Substitutions at a nanobody's interface with a cupin

One arginine in the target, a cupin from Alcaligenaceae, touches all three CDR loops of the starting nanobody. Nothing here was measured experimentally: structures and binding effects alike are computational predictions.

Target: MTIQKFAQLEVPGLLGEKEVHPGSLGDVKAETRSLDVTIANRPGCETGFWECTPGSFPRTIKSGEIMHILAGAGSFQPEDGDKVNFAAGDTLFFPADTRGLWEIRETVRKLYVMV

Starting nanobody: QVQLQESGGGLVQPGGSLTLSCAASGYTSGPDIMGWFRQAPGKENEGVAAIFRKYPFTTYADSVKGRFTISRDNAKDTVYLRMNSLKPEDTAIYYCASWEDRRHSSSFYEYWGQGTQVTVSS

The two are predicted to dock like this:
């Protein structure tokens, strides 16, 4: 088995095609790009990197998810609870079926692990 | 598969009100979020309001907060946009949409209606 290393300076060049988030509110279009990472012998492990440019959109986080913020800043307003602000260096742990509003203020890059 | 049909558009005076309807049809596995989008002449498409299918959580673009209300009738699989205090800049084609953010992939399940025209002028 081979250890996979992703230097953070290289990640933006490895992300897939840019896509407008369909739920973008107002005239600012949040654009997303992602890179899924396959871990050998763990076909059920969904993990990778994700970037999103500034914008606001509703989101359902259907599967539980761990997010480590590598760059950028924003907030998540859950349907029931206080707004959660985040920036580079923060780690977020989302239960399954978390619903709310993403507000991306500075282009966010994150490591995600679906749980 | 989800199919969306808008209705309720028309001509209205500034300061007036209008309610749009979006009837949805499809299986119970339909997308969790429904919303309204609009495209004014010479402008890009913009998101106006959204509502979650199973929860009374709603979100709005800043330009319409306090004037527009999104709601739904789950028994009829219908989403409404009640628009009050209409302004000429609200003139646009209004689209109903439904989407599901399946994962962090570029693959979003999107369904769009055909649109309904709203014109605000004297």
């Amino acid at each position: 088995m081979t250890i996979q290393k992703f230097a953070q300076l290289e990640v933006p060049g490895l992300l897939g095609e840019k896509e407008v988030h369909p739920g973008s509110l107002g005239d600012v279009k949040a654009e997303t790009r992602s890179l899924d990472v396959t871990i050998a012998n763990r076909p059920g492990c969904e993990t990778g990197f994700w970037e999103c440019t500034p914008g606001s959109f509703p989101r359902t986080i259907k599967s539980g998810e761990i997010m480590h913020i590598l760059a950028g800043a924003g907030s998540f307003q859950p349907e029931d609870g206080d707004k959660v602000n985040f920036a580079a260096g923060d780690t977020l742990f989302f239960p399954a079926d978390t619903r709310g509003l993403w507000e991306i203020r500075e282009t966010v890059r994150k490591l995600y692990v679906m749980v | 598969q989800v199919q969306l049909q808008e209705s309720g558009g028309g001509l209205v005076q500034p300061g007036g009100s209008l309610t749009l309807s979006c009837a949805a049809s499809g299986y119970t596995s339909g997308p969790d979020i429904m919303g309204w989008f609009r495209q004014a002449p010479g402008k890009e498409n913009e998101g106006v309001a959204a509502i979650f299918r199973k929860y009374p959580f709603t979100t709005y673009a800043d330009s319409v907060k306090g004037r527009f209300t999104i709601s739904r009738d789950n028994a009829k699989d219908t989403v409404y946009l009640r628009m009050n205090s209409l302004k000429p800049e609200d003139t646009a084609i209004y689209y109903c949409a439904s989407w599901e953010d399946r994962r962090h992939s570029s693959s979003f399940y999107e369904y769009w209606g055909q649109g309904t025209q709203v014109t605000v002028s004297s």

That arginine is cupin Arg59. Numbering is sequential along each chain and follows no antibody scheme, and residues belong to the nanobody unless marked as the cupin's. Each mutant is made from, and compared with, the best design so far, called the incumbent.

1. What do F57G in CDR2 and D101R in CDR3 do together? Prediction: they greatly destabilize the complex, and the starting design stays. Phe57 lies against cupin Glu79 and Gly100, while Asp101 forms a salt bridge with cupin Arg59. The mutant cannot be placed reliably. Removing a ring and bringing two positive charges together are both plausible costs, but they cannot be separated.

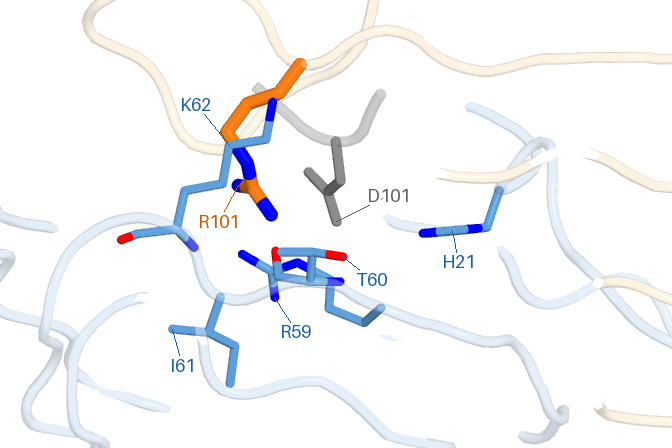
D101R laid onto the earlier pose, with the old side chain gray, the new one orange, and cupin His21, Arg59, Thr60, Ile61 and Lys62 blue. Throughout, dashed lines are the polar contacts of just the one model drawn; only those that persist from model to model count as bonds in the text.

2. How does T59S in CDR2 fare alongside D101E? Prediction: affinity decreases, so neither is kept. In the incumbent, Thr59 rests on cupin Leu101 and Asp101 pairs with cupin Arg59; the mutant's binding mode is uncertain. Serine lacks a methyl group, and glutamate holds the same charge farther out, so either could upset the fit.

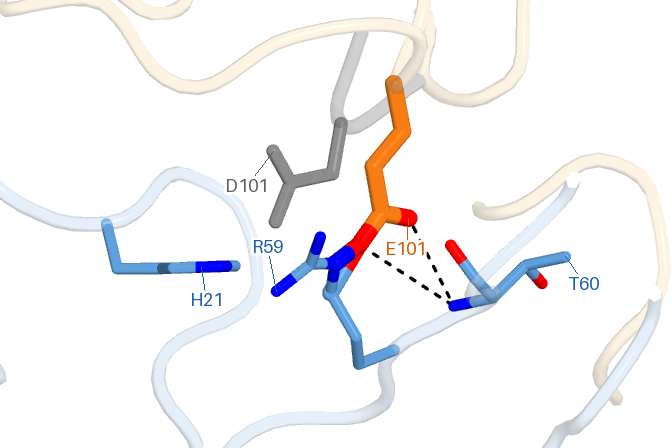
D101E with cupin His21, Arg59 and Thr60.

3. What follows from F52P in CDR2? Prediction: the mutant ranks far lower and is dropped. Phe52 contacts cupin Pro58, Arg59 and Arg99, whose ring and long side chains offer good surfaces for an aromatic group. No dependable pose emerges with proline, which probably covers less of this patch and may distort the backbone.

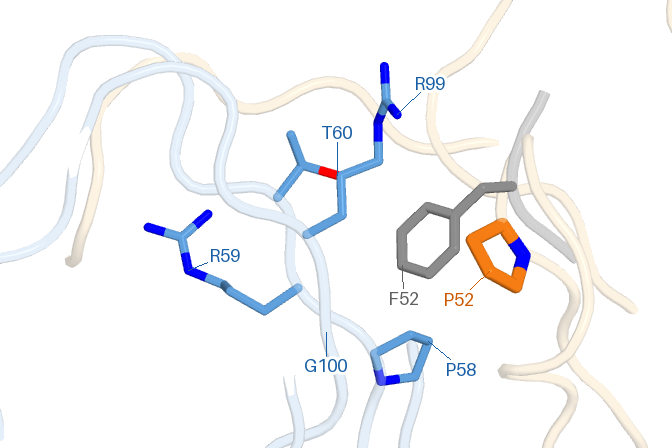
F52P with cupin Pro58, Arg59, Thr60, Arg99 and Gly100.

4. Where does S106N in CDR3 rank? Prediction: about level with the incumbent, which stays. Serine only grazes cupin Glu19 and Ser34. Asparagine leans on cupin Glu19 and hydrogen-bonds to the backbone of cupin Glu17, but these contacts may merely replace ones with water.

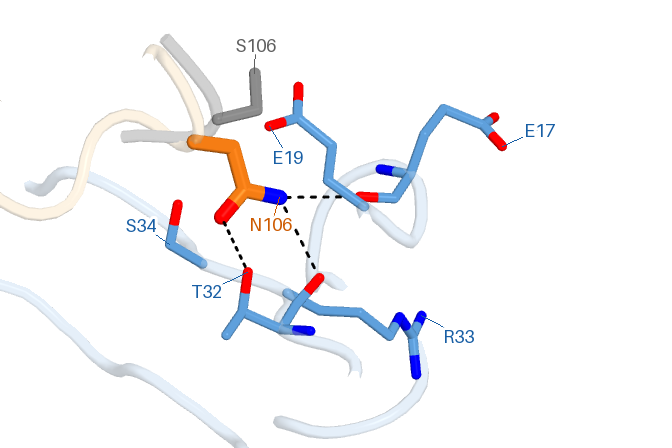
S106N with cupin Glu17, Glu19, Thr32, Arg33 and Ser34.

5. What is the effect of R103P with S105Q, both in CDR3? Prediction: the pair stabilizes the complex, and this mutant becomes the incumbent. Arg103 gives up its salt bridge with cupin Glu46, while Pro103 makes a backbone hydrogen bond to cupin Trp50. Ser105 brushed cupin Ser34; Gln105 has no lasting contact. Elsewhere, Asn45 and Asp101 gain hydrogen bonds to cupin Lys29 and Thr60, respectively, and Asp32 loses one to cupin Thr60. Proline may steady a useful loop shape, though neither substitution is tested alone.

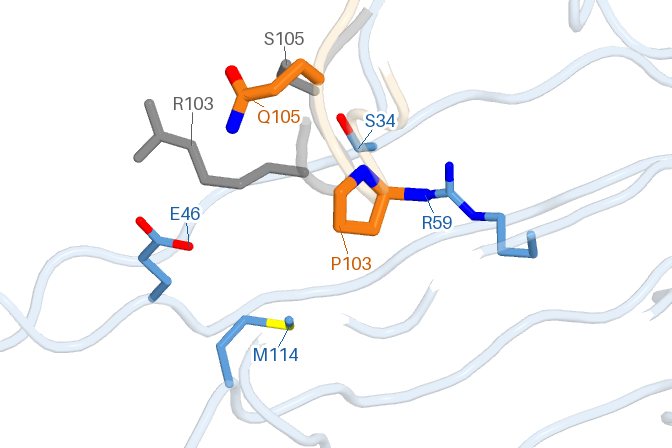
R103P and S105Q with cupin Ser34, Glu46, Arg59 and Met114.

6. How does the complex respond to H104G in CDR3? Prediction: affinity decreases, and the incumbent stands. His104 sits against cupin Trp50, Tyr112 and Met114 and hydrogen-bonds to cupin Glu65 and Lys110. Glycine offers only a backbone hydrogen bond to cupin Tyr112. The likely cost is that nothing in this mutant takes over the ring's polar partners.

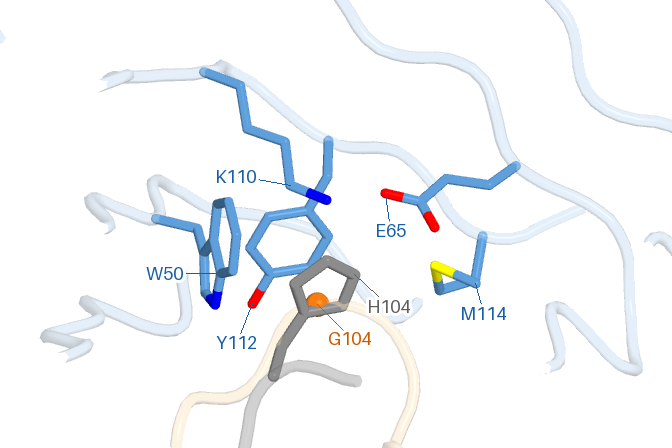
H104G with cupin Trp50, Glu65, Lys110, Tyr112 and Met114.

7. What does S106G do? Prediction: affinity is essentially unchanged, and serine is retained. Both residues merely skim cupin Glu19, suggesting that this side chain contributes little. Some packing elsewhere disappears, including that of Ile33 against cupin Pro58, with no evident penalty.

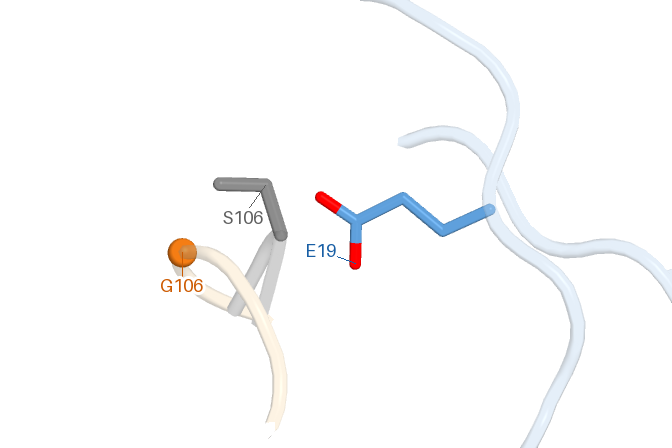
S106G with cupin Glu19.

8. How does Y55S in CDR2 compare? Prediction: it ranks far higher and becomes the incumbent. Tyrosine lies against cupin Arg99, whereas serine hydrogen-bonds to cupin Glu79. Phe52 also gains contact with cupin Gly100, and Phe57 with cupin Leu101. A short hydroxyl side chain suits a carboxylate, and the reduced bulk probably lets the neighbouring rings settle closer.

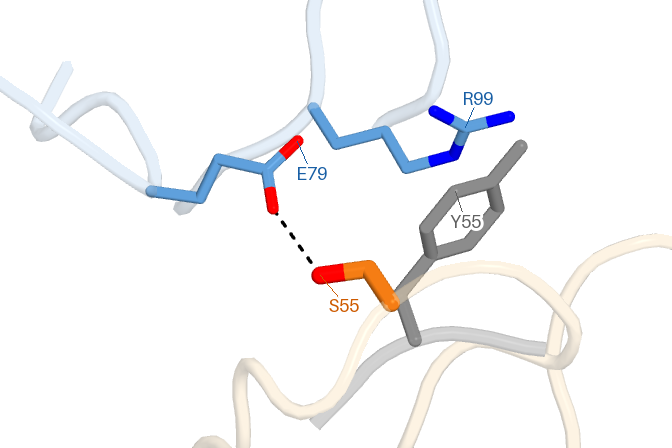
Y55S with cupin Glu79 and Arg99.

9. What comes of combining Q105R and S106A? Prediction: stability stays about the same, so neither is carried forward. Gln105 grazes cupin Ser34, and arginine only brushes cupin Glu19 and Asp36, forming no salt bridge. Position 106 remains marginal beside cupin Glu19. Simply placing a positive charge near acids appears insufficient.

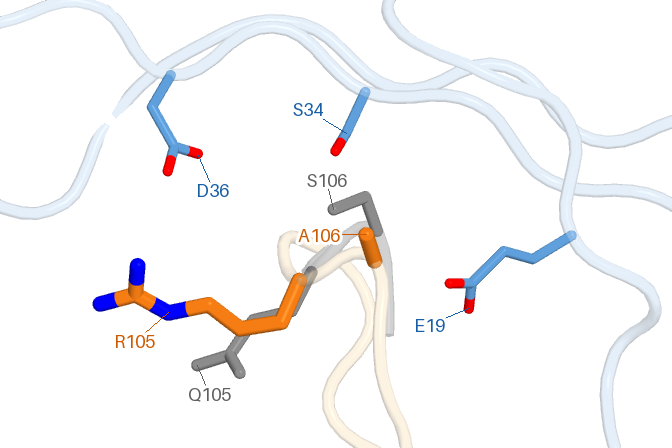
Q105R and S106A with cupin Glu19, Ser34 and Asp36.

10. How do S55G in CDR2 and F108Y in CDR3 fare? Prediction: they destabilize the complex and are set aside. Glycine forfeits the serine's hydrogen bond to cupin Glu79, while tyrosine keeps the phenylalanine's contacts with cupin His21 and Pro22. The missing bond is the more visible explanation, although the added hydroxyl could also contribute.

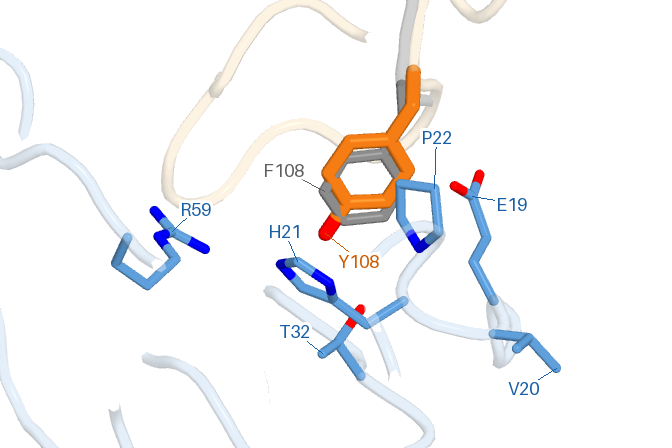
F108Y with cupin Glu19, Val20, His21, Pro22, Thr32 and Arg59.

11. What happens with K54W and F57R, both in CDR2? Prediction: affinity decreases sharply, and the incumbent holds. Trp54 keeps the lysine's contact with cupin Arg99 and adds cupin Thr60. Arg57, however, finds no stable partner where Phe57 covered cupin Gln77, Glu79, Gly100 and Leu101. The nanobody shifts, and Ile33, Phe37 and Phe52 each lose packing. Loss of the ring at 57 may be responsible, but so may the bulk at 54.

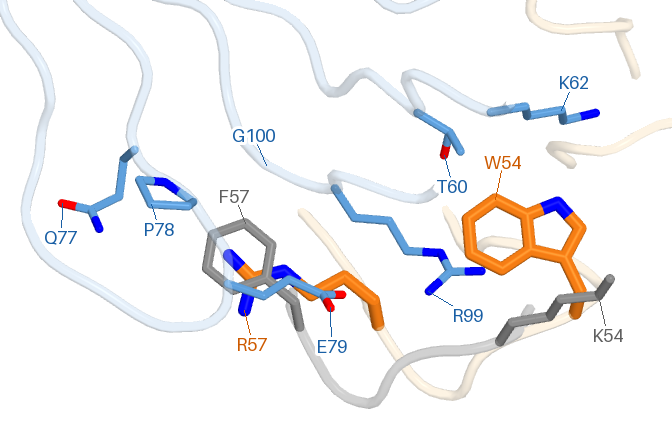
K54W and F57R with cupin Thr60, Gln77, Glu79, Arg99 and Gly100.

12. Where does S107L in CDR3 rank? Prediction: roughly even with the incumbent, so serine stays. Its faint contact with cupin Glu19 vanishes, and leucine finds nothing to hold. Arg102 gains a salt bridge with cupin Glu46 while Trp99 loses contact with cupin Pro22, changes that may offset each other.

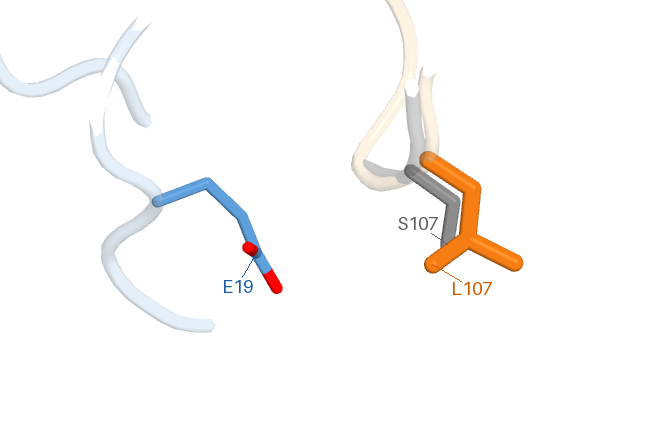
S107L with cupin Glu19.

13. What results from R53W in CDR2 together with H104G? Prediction: affinity increases, making this the incumbent. Neither arginine nor tryptophan at 53 steadily touches the cupin. Gly104 makes backbone hydrogen bonds to cupin Glu46 and Tyr112, and Gln105 now takes over much of the histidine's role, bonding to cupin Glu65 and Lys110 and resting on cupin Tyr112. Pro103 and Asp101 lose their bonds to cupin Trp50 and Thr60, respectively. The handover may explain the contrast with mutant 6, but R53W and the inherited Y55S both distinguish the two, so glycine alone cannot be credited.

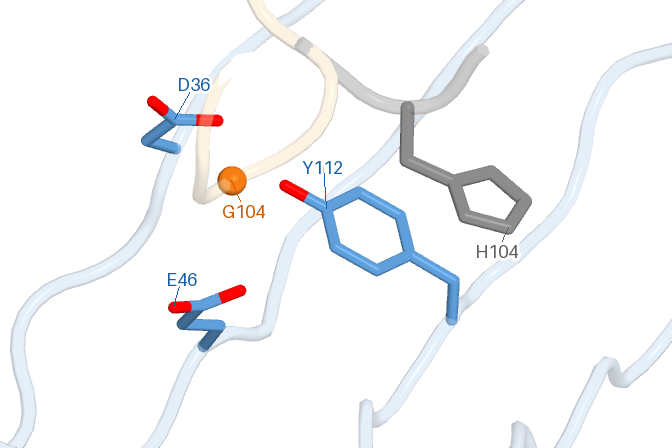
H104G, with the old nanobody laid onto the new pose, beside cupin Asp36, Glu46 and Tyr112.

14. How does F108S affect the complex? Prediction: it is destabilizing and is not kept. Phe108 lies against cupin His21 and Pro22, whereas serine scarcely reaches the proline. Gly104, Gln105 and Ser107 also lose hydrogen bonds to the cupin, suggesting that the ring both covers this target loop and helps position CDR3.

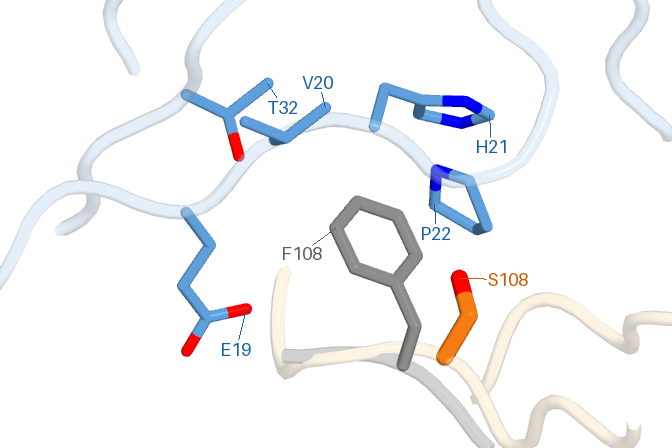
F108S with cupin Glu19, Val20, His21, Pro22 and Thr32.

15. What do K54I and F57W do together? Prediction: the mutant ranks lower, leaving the incumbent in place. Ile54 presses on cupin Arg99, which lysine only grazed. Trp57 keeps the phenylalanine's contacts with cupin Glu79 and Gly100 and adds cupin Gln77 and Leu101. Ser107 loses its hydrogen bond to cupin Glu19, but with so much contact gained, the interface does not clearly explain the decline.

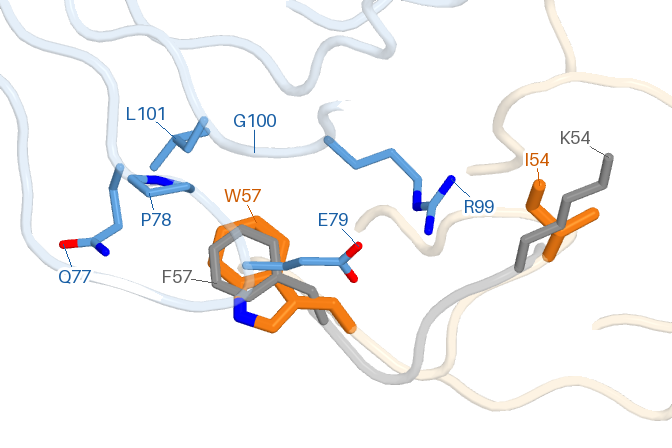
K54I and F57W with cupin Gln77, Pro78, Glu79, Arg99, Gly100 and Leu101.

16. How does I33L in CDR1 fare with S106P? Prediction: affinity decreases greatly, and both are discarded. Ile33 touches cupin Pro58 and Arg59, but leucine reaches only the proline. Pro106 sits more firmly against cupin Glu19 than serine did. Trp99 loses contact with cupin Pro58, and the salt bridge to cupin Lys62 passes from Glu100 to Asp32. Altered branching at 33 or a constrained CDR3 backbone could be the cause.

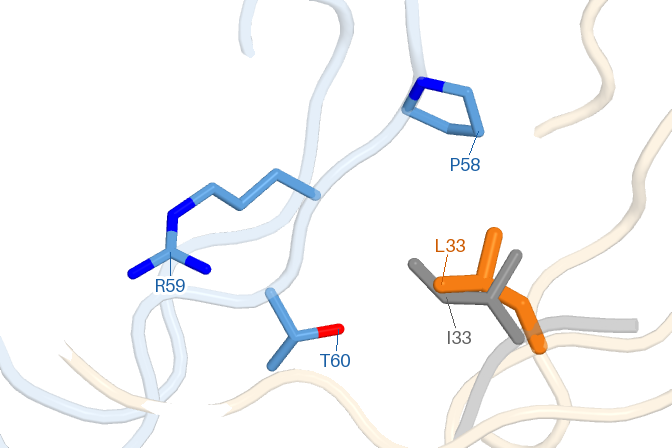
I33L with cupin Pro58, Arg59 and Thr60.

The best design overall is mutant 13, which carries R53W, Y55S, R103P, H104G and S105Q. It ranks far higher than the starting nanobody, and its interface is modelled with confidence.

Final nanobody: QVQLQESGGGLVQPGGSLTLSCAASGYTSGPDIMGWFRQAPGKENEGVAAIFWKSPFTTYADSVKGRFTISRDNAKDTVYLRMNSLKPEDTAIYYCASWEDRPGQSSFYEYWGQGTQVTVSS

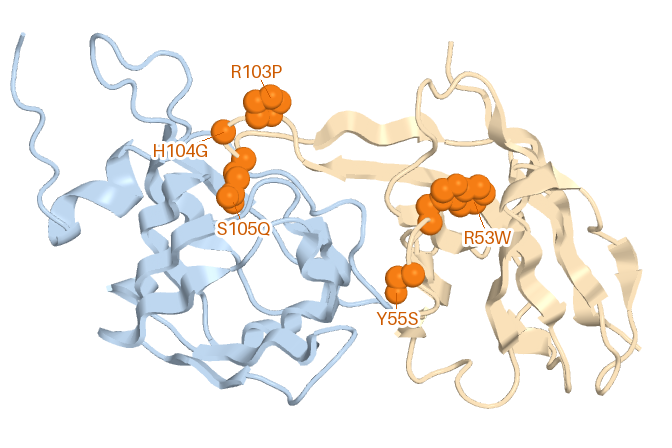
The final complex, with the cupin pale blue, the nanobody pale orange, and side chains that differ from the start as orange spheres.

Against this cupin, the predictions favor phenylalanines at 52 and 57, covering the surface around cupin Pro58, Arg59 and Gly100, with a small hydrogen-bond donor at 55 for cupin Glu79. They also favor an aromatic ring at 108 against cupin His21 and Pro22, and a polar partner for cupin Glu65 and Lys110, supplied either by His104 or by Gln105 following Pro103 and Gly104. The best design retains Ile33 and Asp101 against cupin Arg59, although these are only changed in pairs. Phe37 and Trp99 on cupin Pro22, and Glu100 opposite cupin Lys62, add modelled contacts that remain untested.

The predictions argue against proline at 52, tyrosine at 55, serine at 108, and removing His104 with nothing to replace its bonds. Every pair that alters Phe57 or Asp101 also ranks lower. Positions 106 and 107 accept several side chains without predicted gain, though proline at 106 warrants caution.